Loop edits in an antibody Fv against a biotin-requiring enzyme domain

The target is the biotin-requiring enzyme from Strongyloidea, possibly one domain of it: MQRPKEQKTDRKQHGAPMKGLIRDVKVKPGDQVKYSQTLFTVSAMKMEIGVKSKTAGTVKAVLFPAGTFVEAGDLVVLIDPR
The starting Fv, with each chain numbered straight through from its first residue: VH: QVQLQQSGAELVKPGASVKLSCTPSGFSITSNPIQWVKQRPEQGLEWIGRIDAGKGEIKYDPKFQGKATITADTSSNTAYLQLSSLTSEDTAVYYCASGDLERDIKNFFAYWGQGTTVTVSS VL: DIEMTQSPSSLGVSVGEKVTMSCKSSQNLRIPGSVTFVLAWYQQKPGQSPKLLIYWAILDYSGVPDRFTGTGSGTDFTLTISSVKAEDLAVYYCQQAFKTPFTFGAGTKLELK

Structure prediction before any mutation:
Amino acid sequence: MQRPKEQKTDRKQHGAPMKGLIRDVKVKPGDQVKYSQTLFTVSAMKMEIGVKSKTAGTVKAVLFPAGTFVEAGDLVVLIDPR
Amino acid sequence: QVQLQQSGAELVKPGASVKLSCTPSGFSITSNPIQWVKQRPEQGLEWIGRIDAGKGEIKYDPKFQGKATITADTSSNTAYLQLSSLTSEDTAVYYCASGDLERDIKNFFAYWGQGTTVTVSS
Amino acid sequence: DIEMTQSPSSLGVSVGEKVTMSCKSSQNLRIPGSVTFVLAWYQQKPGQSPKLLIYWAILDYSGVPDRFTGTGSGTDFTLTISSVKAEDLAVYYCQQAFKTPFTFGAGTKLELK
């Protein structure tokens, strides 16, 4: 069964930039975030990449907990900019 | 750019058969399964089945087994729904639908045909 | 088969009003390993084909106005229209695609009054 994928042209959607482990999730549903605020990190091998919010808003959903393996493009955090 | 063009309305007698067509533009039926949905007047939507012509797989709702036959012709990029032994219960609008592969949407019906009205008259 | 139950069957509202409608599934629609649900919402206006509004329970499909919001989890799902417009007169259907046969709710008819 396929998972939701980030639509890169949609600034509300934030996906994993690479295959790896979600190392840390820094937000929860209901949190307020600012543009460029780090939402979660993904690690693979010796790399760790933080995914930054493309918009200010409220965290609508977190689709994966820390410790979950993800594929590149898997949708992880959805922001409601309203 | 994606459109699902369906065949025209059908007025048919009880006991006859009818074959409806659905021709996508903007994608190949071998890449994107075609779904069929029935809507009777004043009633909701019922999924009939789907054809994945690329994998050669067809799935039906069991209640349409024996009533509906779904086929495809990949050379014409056309899917078909044949309805047999028609009764008044078959009077409905029949839609074809498909996912949106660019958004990785497979089993949600992002694209719909205009519908084909089948009227079974006594 | 997974039964989809929508309520209310019809709803009268005024332009600008907030509207909520419910969809309940007889089985959990969550895919393993994530907090995602295989649930869609469709809008069907009189004489038209259905139009996809929401997929994965919470994602707005392309071109869908921001006033439409999908929420819910497990077996309980809600479609909210934050400020109804006249063009929102339609029947709204939920649909599960968790397993075949795919099934739809009976619909919620939105009427202006």
């Amino acid at each position: 069964m396929q998972r939701p994928k980030e639509q890169k042209t949609d600034r509300k959607q934030h996906g994993a930039p690479m295959k790896g482990l979600i190392r840390d999730v820094k937000v929860k549903p209901g949190d307020q975030v600012k543009y460029s605020q780090t939402l979660f990190t993904v690690s693979a091998m010796k790399m760790e990449i933080g995914v930054k919010s493309k918009t200010a808003g409220t965290v609508k959903a977190v689709l994966f907990p820390a410790g979950t393996f993800v594929e590149a493009g898997d949708l992880v955090v959805l922001i409601d900019p309203r | 750019q994606v459109q699902l063009q369906q065949s025209g309305a059908e007025l048919v007698k009880p006991g006859a058969s009818v074959k409806l067509s659905c021709t996508p533009s903007g994608f190949s039926i071998t890449s994107n399964p075609i779904q069929w949905v029935k809507q009777r007047p004043e009633q909701g939507l019922e999924w009939i089945g789907r054809i994945d012509a690329g994998k050669g797989e067809i799935k039906y709702d069991p209640k349409f087994q024996g009533k509906a036959t779904i086929t495809a012709d990949t050379s014409s990029n056309t899917a078909y729904l044949q309805l047999s032994s028609l009764t008044s219960e078959d009077t409905a609008v029949y839609y074809c639908a498909s996912g949106d592969l660019e958004r990785d949407i497979k089993n949600f019906f992002a694209y719909w045909g205009q519908g084909t009205t089948v009227t079974v008259s006594s | 088969d997974i039964e989809m139950t929508q309520s209310p069957s019809s709803l009268g509202v005024s332009v600008g009003e907030k509207v909520t409608m419910s969809c309940k599934s007889s089985q959990n629609l969550r895919i393993p390993g994530s907090v995602t649900f295989v649930l869609a919402w469709y809008q069907q206006k009189p004489g038209q084909s259905p139009k996809l509004l929401i997929y994965w329970a919470i994602l707005d499909y392309s071109g869908v106005p921001d006033r439409f919001t999908g929420t819910g989890s497990g077996t309980d799902f809600t479609l909210t229209i934050s400020s109804v417009k006249a063009e929102d007169l339609a029947v709204y259907y939920c649909q599960q695609a968790f397993k075949t046969p795919f099934t739809f709710g009976a619909g919620t008819k939105l009427e202006l009054k």
The structures and the binding changes below are all a model's computed estimates; nothing was measured at the bench.

1. The first mutant carried VL S34D. S34 sits in the first light-chain CDR loop, where its small side chain rested on the target's F64. The S34D mutant was predicted to bind less strongly than the starting design, so S34 stayed. In the model, D34 still touched F64 and gained a salt bridge with the target's R3, while VL I31 lost its contact with R3. My inference is that a charged group sits poorly against an aromatic ring, and the salt bridge didn't make up for it.

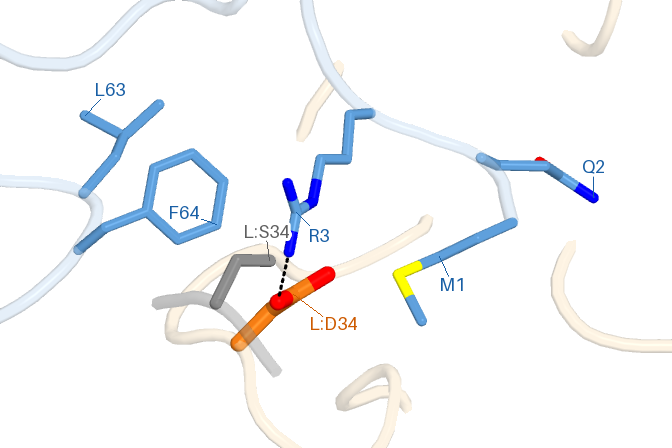
Close-up of VL S34D, with the old side chain in gray, the new one in orange and the target's M1, Q2, R3, L63 and F64 in blue. Throughout, dashed lines are the polar contacts of just the one model drawn; the description keeps to bonds found in a majority of the models.

2. Next came VL S34D/Y55N/I58Y, again on the starting design. S34 touched F64. Y55, a framework residue beside the second CDR loop, only grazed the target's Q7 and Q13. I58, in that second loop, made a backbone H-bond to the target's K60 and laid its side chain on L78. With all three introduced, the model showed much looser binding, and the mutant was dropped. It could not settle on a placement for the new residues, so there are no contacts to explain the result. S34D alone had cost less, but the extra loss can't be divided between the other two.

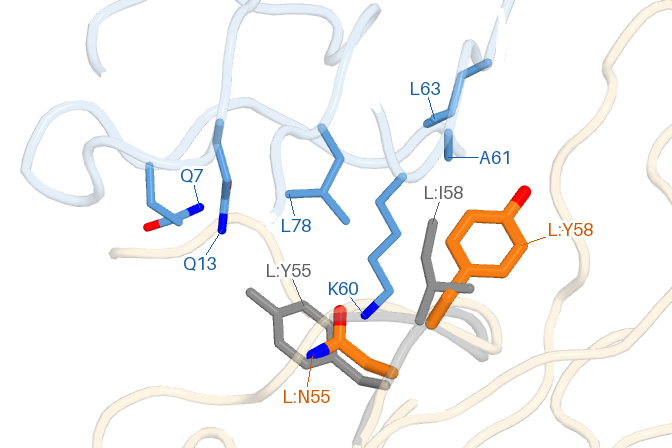
Close-up of VL I58Y and Y55N, with the target's Q7, Q13, K60, A61, L63 and L78.

3. This mutant combined VH R103Y/D104L with VL Y55V. R103, in the third heavy-chain CDR loop, made a backbone H-bond to the target's Q7 and lay against it. D104 sat on the target's K5, and VL Y55 grazed Q7 and Q13. Scored against the best design so far, still the starting one, the predicted verdict was strongly detrimental. Y103 kept touching Q7 but lost the backbone H-bond. L104 stayed on K5, and both it and VH K106 gained backbone H-bonds to Q2. V55 had no steady contact with the target. Losing the negative charge opposite K5 may have hurt, but no single replacement can be blamed.

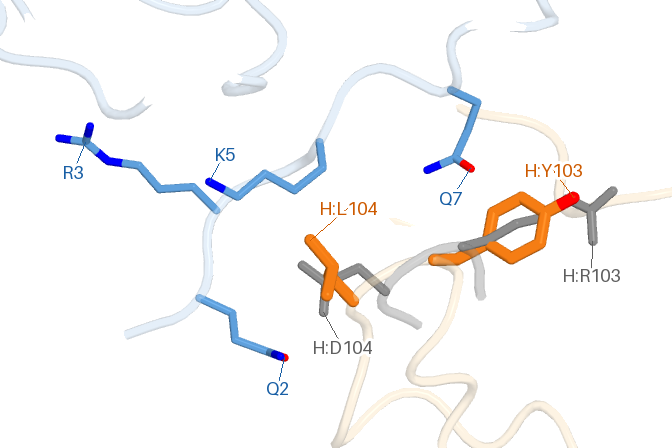
Close-up of VH D104L and R103Y, with the target's Q2, R3, K5 and Q7.

4. The fourth mutant was VL T36I alone. T36, in the first light-chain loop, touched the target's P4 and L63. The T36I mutant was predicted to bind about as strongly as the best design so far, and it was not carried forward. I36 kept both contacts and added F64, while VL I31 let go of R3. A greasier side chain should suit these nonpolar neighbors, yet the contacts don't show why the addition brought no predicted gain here.

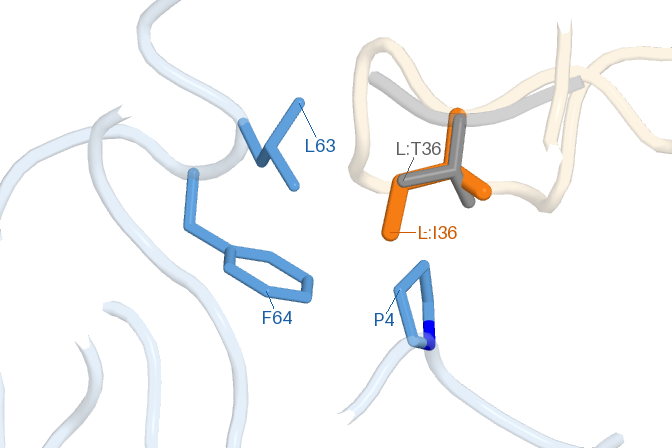
Close-up of VL T36I, with the target's P4, L63 and F64.

5. VL Y55F took only the hydroxyl off Y55, the residue grazing the target's Q7 and Q13. With this replacement introduced, the model showed looser binding, and Y55 was kept. F55 held no steady contact with the target, and VL I31 again lost R3. The likely reason is polarity: a tyrosine hydroxyl can interact with glutamine side chains, and a bare phenylalanine ring has nothing comparable to offer.

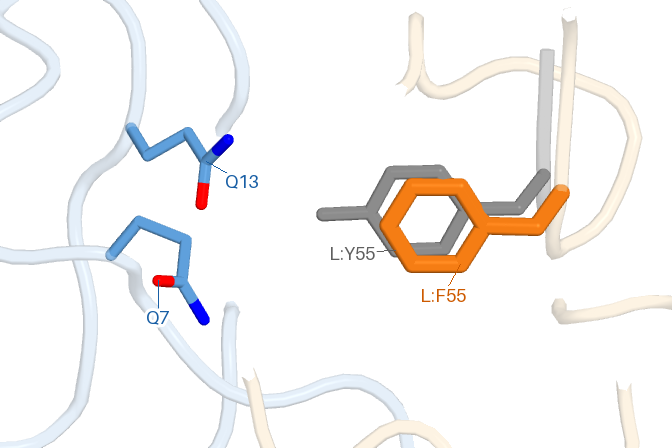
Close-up of VL Y55F, with the target's Q7 and Q13.

6. Here VH D104E was joined by VL S34T/L59F. D104 sat on the target's K5 and S34 on F64. L59, in the second light-chain loop, packed against L75 and L78. The predicted verdict was heavily detrimental, so the starting design remained the best so far. E104 still met K5 and T34 still met F64. F59 moved onto P4, L63 and L75, giving up L78. The larger ring may fit that pocket badly, though the three replacements were never separated here.

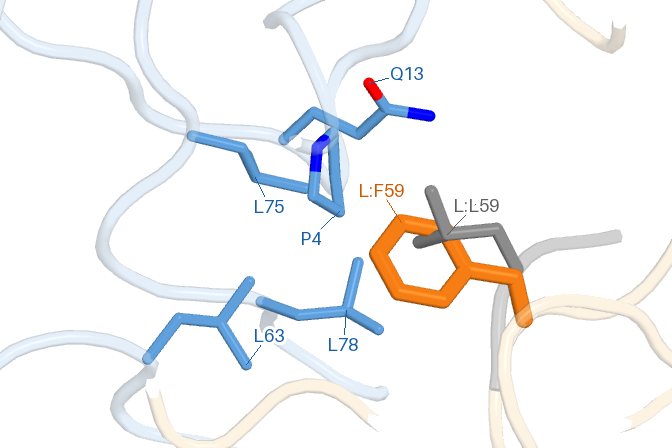
Close-up of VL L59F, with the target's P4, Q13, L63, L75 and L78.

7. VL I58Y was then tried by itself. I58 made its backbone H-bond to the target's K60 and packed its side chain on L78. The I58Y mutant was predicted to bind far less strongly, and I58 stayed. The backbone H-bond survived, but the tyrosine side chain lay on A61 instead of L78, and VL I31 lost R3. I'd infer that a bulky ring with a polar tip is a poor substitute for a compact aliphatic side chain at this spot. It also shows that this replacement alone is enough for a large predicted loss.

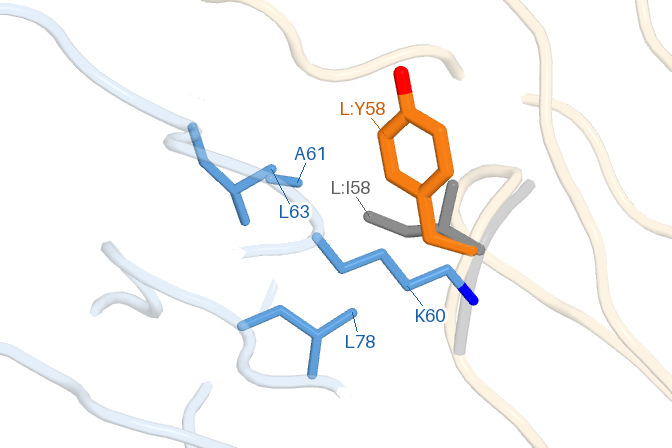
Close-up of VL I58Y, with the target's K60, A61, L63 and L78.

8. The next mutant was VL V38M/Y55N/F98H. V38, in the first loop, had no steady contact with the target, and Y55 grazed Q7 and Q13. F98, in the third loop, packed on the target's M1. With these introduced, the model showed looser binding, and none was kept. M38 reached M1, H98 stayed on M1, and N55 touched nothing steadily. VH D104 gained an H-bond to Q2, and VL L59 picked up P4. Extra contacts evidently didn't guarantee a better prediction. Histidine is more polar than phenylalanine and may suit M1 less, but the group doesn't isolate that.

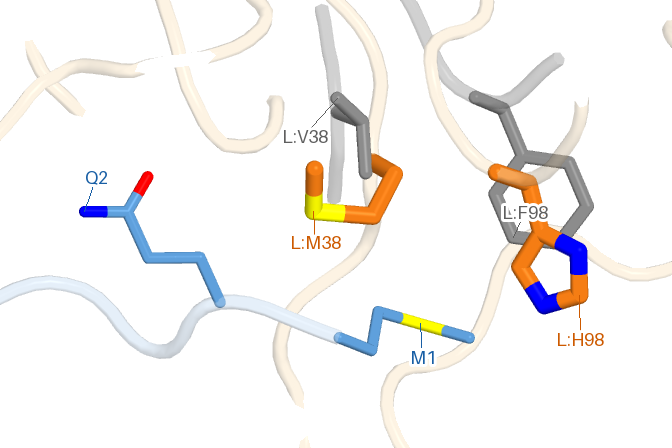
Close-up of VL F98H and V38M, with the target's M1 and Q2.

9. VL T36E put an acid where T36 had touched the target's P4 and L63. Scored against the starting design, the predicted verdict was strongly detrimental, and T36 stayed. E36 remained against P4 and L63, while VL I31 lost R3. The contacts at this position barely changed, so the likely problem is their character: a negative charge pressed onto two nonpolar residues.

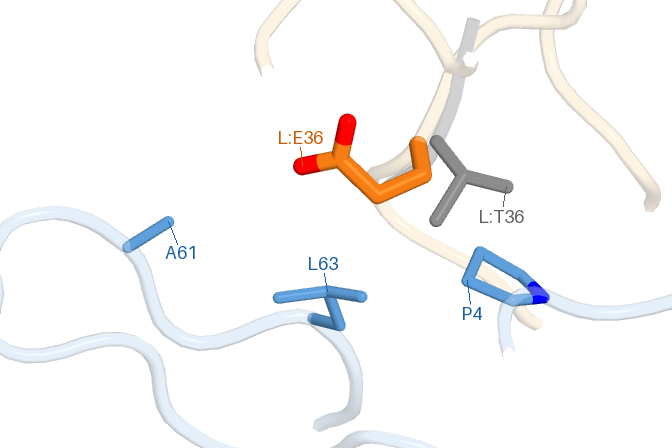
Close-up of VL T36E, with the target's P4, A61 and L63.

10. This mutant paired VH R103L/D104E with VL V35Y. R103 made a backbone H-bond to the target's Q7 and lay on it, and D104 sat on K5. V35, in the first light-chain loop, packed on L63 and shared a backbone-to-backbone H-bond with it. The mutant was predicted to bind more strongly than the starting design, and all three replacements were carried forward. L103 still covered Q7 without the H-bond, and E104 kept an acid on K5. Y35 held its backbone H-bond and spread over V62, L63, F64 and P65. That wider aromatic contact is the most plausible source of the gain, although the three arrived together.

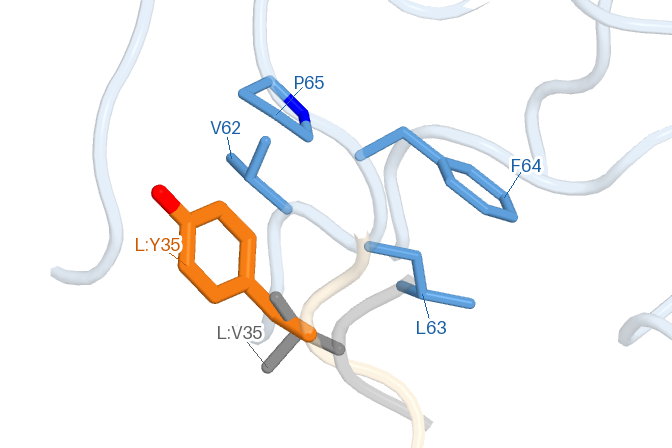
Close-up of VL V35Y, with the target's V62, L63, F64 and P65.

11. On the new best design, VL I31Y was tried. I31, in the first light-chain loop, now packed only on the target's M1. With tyrosine introduced, the model showed looser binding, and I31 stayed. Y31 also packed on M1, so the contacts don't explain the loss. Tyrosine's extra bulk or its polar hydroxyl may be less welcome there, but that is a guess.

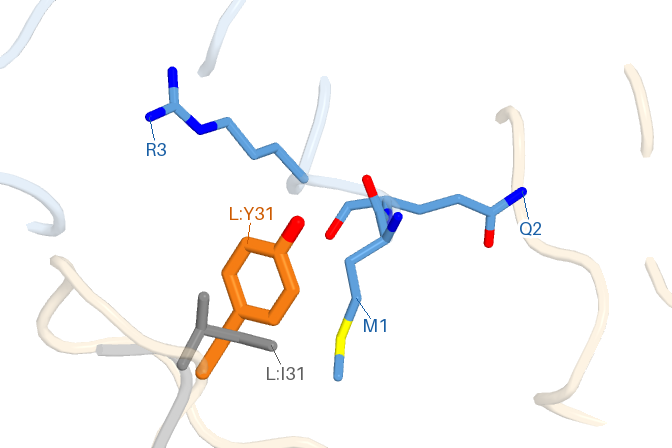
Close-up of VL I31Y, with the target's M1, Q2 and R3.

12. VL G33R/Y55L/L59R came next. G33 grazed the target's F64, P65 and T68. Y55 made an H-bond to Q7 in this design, and L59 packed on L75 and L78. The predicted verdict was heavily detrimental, and the mutant was dropped. R33 ended up near the target's R3, and L55 lost Q7. R59 made an H-bond to the backbone of K5 and lay on Q13, leaving the two leucines. VL F98 regained M1. Like charges repelling at R3 probably contributed, but the shares can't be separated.

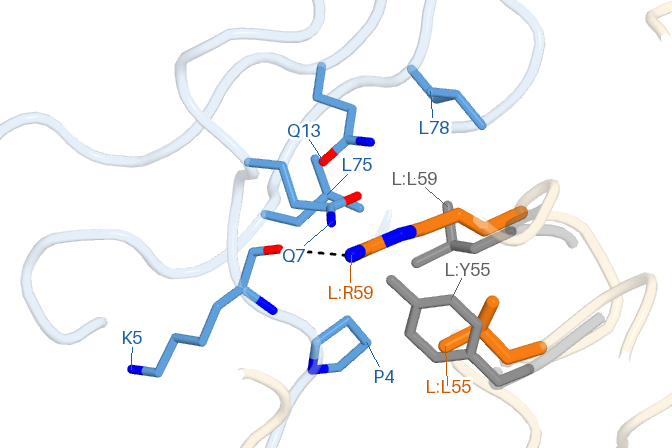
Close-up of VL L59R and Y55L, with the target's P4, K5, Q7, Q13, L75 and L78.

13. VL T36I was tested again, this time on the improved design, where T36 still touched the target's P4 and L63. The T36I mutant was predicted to bind more strongly, and I36 was carried forward. As before, isoleucine kept P4 and L63 and added F64. Its greasy side chain matches those nonpolar residues. The same replacement had been neutral on the starting design, so its predicted value seems to depend on the residues around it.

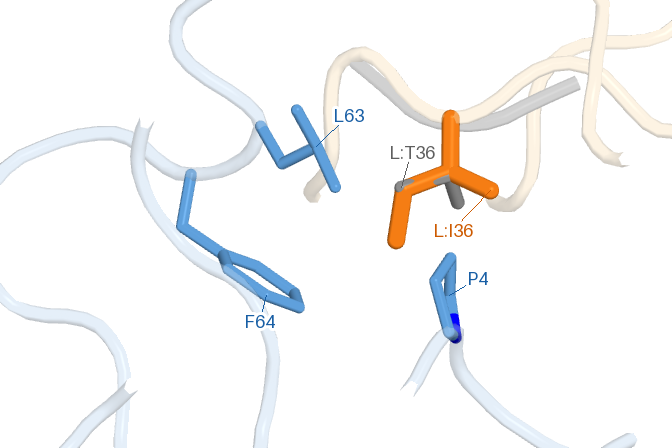
Close-up of VL T36I, with the target's P4, L63 and F64.

14. The next mutant combined VH K106L with VL Y35M/I58D. K106 grazed the target's Q2. Y35 covered V62, L63, F64 and P65 and shared a backbone H-bond with L63. I58 made its backbone H-bond to K60 and packed on K60 and L78. With these introduced, the model showed much looser binding, and none was kept. The whole pose shifted. M35 kept the backbone H-bond but packed only on P65, L106 and D58 had no steady contact, and VL G70 lost its backbone H-bond to K60. A charged aspartate in place of greasy I58 is a likely contributor, not a proven one.

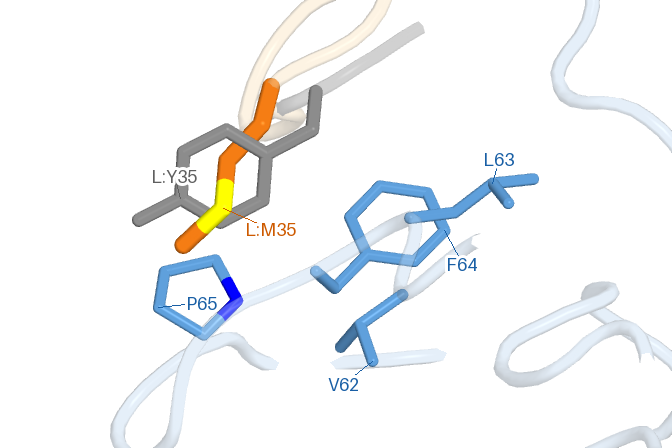
Close-up of VL Y35M, with the target's V62, L63, F64 and P65.

15. VL I58V was a far smaller change at the residue that bonds to the target's K60 through its backbone and packs on K60 and L78. Scored against the best design so far, the predicted verdict was inconsequential, and I58 stayed. V58 reproduced all of those contacts. The two side chains are both branched and aliphatic, which probably explains the even result.

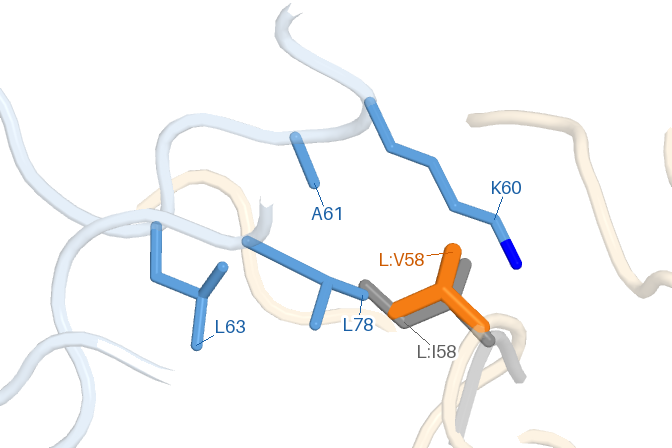
Close-up of VL I58V, with the target's K60, A61, L63 and L78.

16. VH L103Y changed the heavy-chain leucine lying on the target's Q7. The L103Y mutant was predicted to bind about as strongly, and L103 was retained. Y103 also lay on Q7, and VH K106 gained a backbone H-bond to Q2. Both side chains are probably large enough to cover the glutamine, and the added H-bond brought no visible benefit.

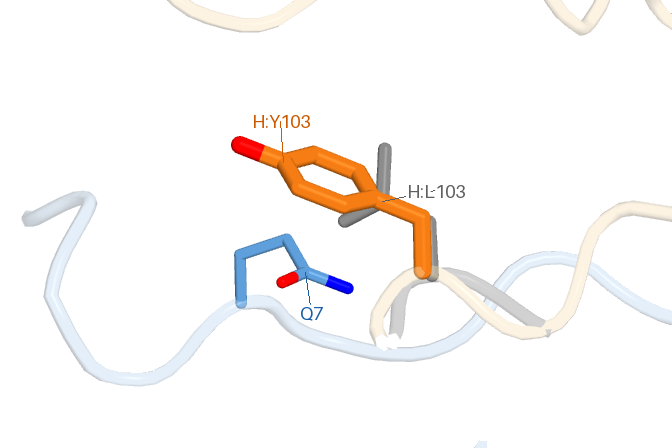
Close-up of VH L103Y, with the target's Q7.

17. VH L103T put a shorter side chain at the same place, over the target's Q7. With threonine introduced, the model showed looser binding, and L103 stayed. T103 had no steady contact with the target. The simplest inference is size: threonine is too short to keep the cover that leucine and tyrosine both provide.

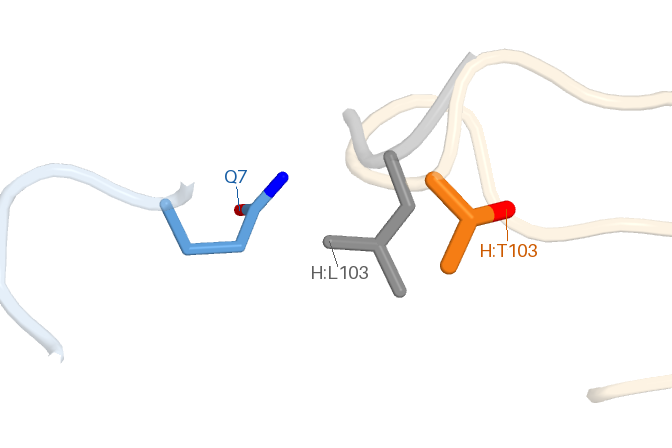
Close-up of VH L103T, with the target's Q7.

18. VL Y35G removed the whole side chain that had covered the target's V62, L63, F64 and P65. The predicted verdict was detrimental, and Y35 stayed. G35 kept the backbone H-bond with L63 but lost all of the side-chain packing. That suggests the tyrosine ring does useful work of its own, beyond what the backbone supplies.

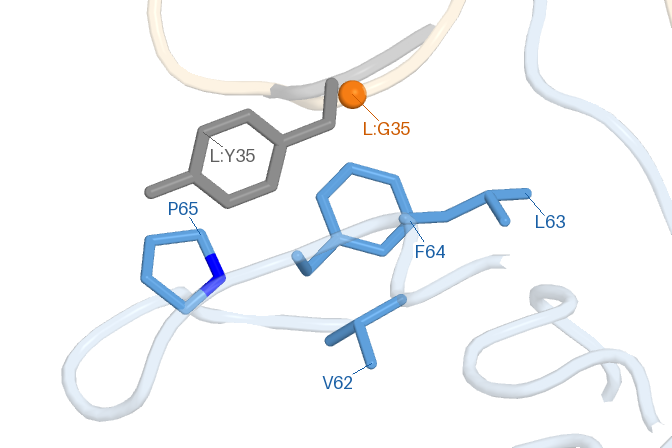
Close-up of VL Y35G, with the target's V62, L63, F64 and P65.

The best design overall was therefore the one carrying VH R103L/D104E and VL V35Y/T36I, predicted to bind far more strongly than the starting Fv: VH: QVQLQQSGAELVKPGASVKLSCTPSGFSITSNPIQWVKQRPEQGLEWIGRIDAGKGEIKYDPKFQGKATITADTSSNTAYLQLSSLTSEDTAVYYCASGDLELEIKNFFAYWGQGTTVTVSS VL: DIEMTQSPSSLGVSVGEKVTMSCKSSQNLRIPGSYIFVLAWYQQKPGQSPKLLIYWAILDYSGVPDRFTGTGSGTDFTLTISSVKAEDLAVYYCQQAFKTPFTFGAGTKLELK

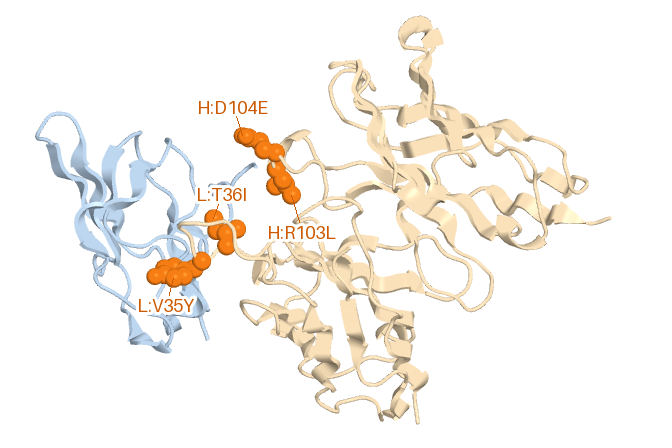
The whole final complex, with the target in pale blue, the binder in pale orange and the side chains that differ from the start as orange spheres.

What this target wants, as far as the predictions go, is a mostly greasy light-chain surface with a few polar contacts at its edge. The core is the target's P4 and its V62 to P65 stretch. There the predictions favor a broad aromatic at VL 35 and an aliphatic at VL 36, with no acid at 36. VL 58 should stay a compact branched aliphatic such as isoleucine or valine, since tyrosine alone cost a great deal. Leucine at VL 59 is the safe choice, although phenylalanine and arginine failed there only in groups.

Around that core, keep VL Y55: losing just its hydroxyl hurt, and every mutant that replaced it fared worse. Serine at VL 34 was favored over aspartate, and isoleucine at VL 31 over tyrosine. Phenylalanine at VL 98 is a reasonable default on M1, with histidine tried only in company. VL W56 covers Q2, R3 and P4 in the final model but was never varied.

On the heavy chain, position 103 needs enough side chain to cover Q7, which leucine and tyrosine manage and threonine doesn't. An acid at 104 suits the positive K5, though that rests on chemistry and grouped edits. Avoid charge against the nonpolar patch, and be wary of adding positive charge near R3.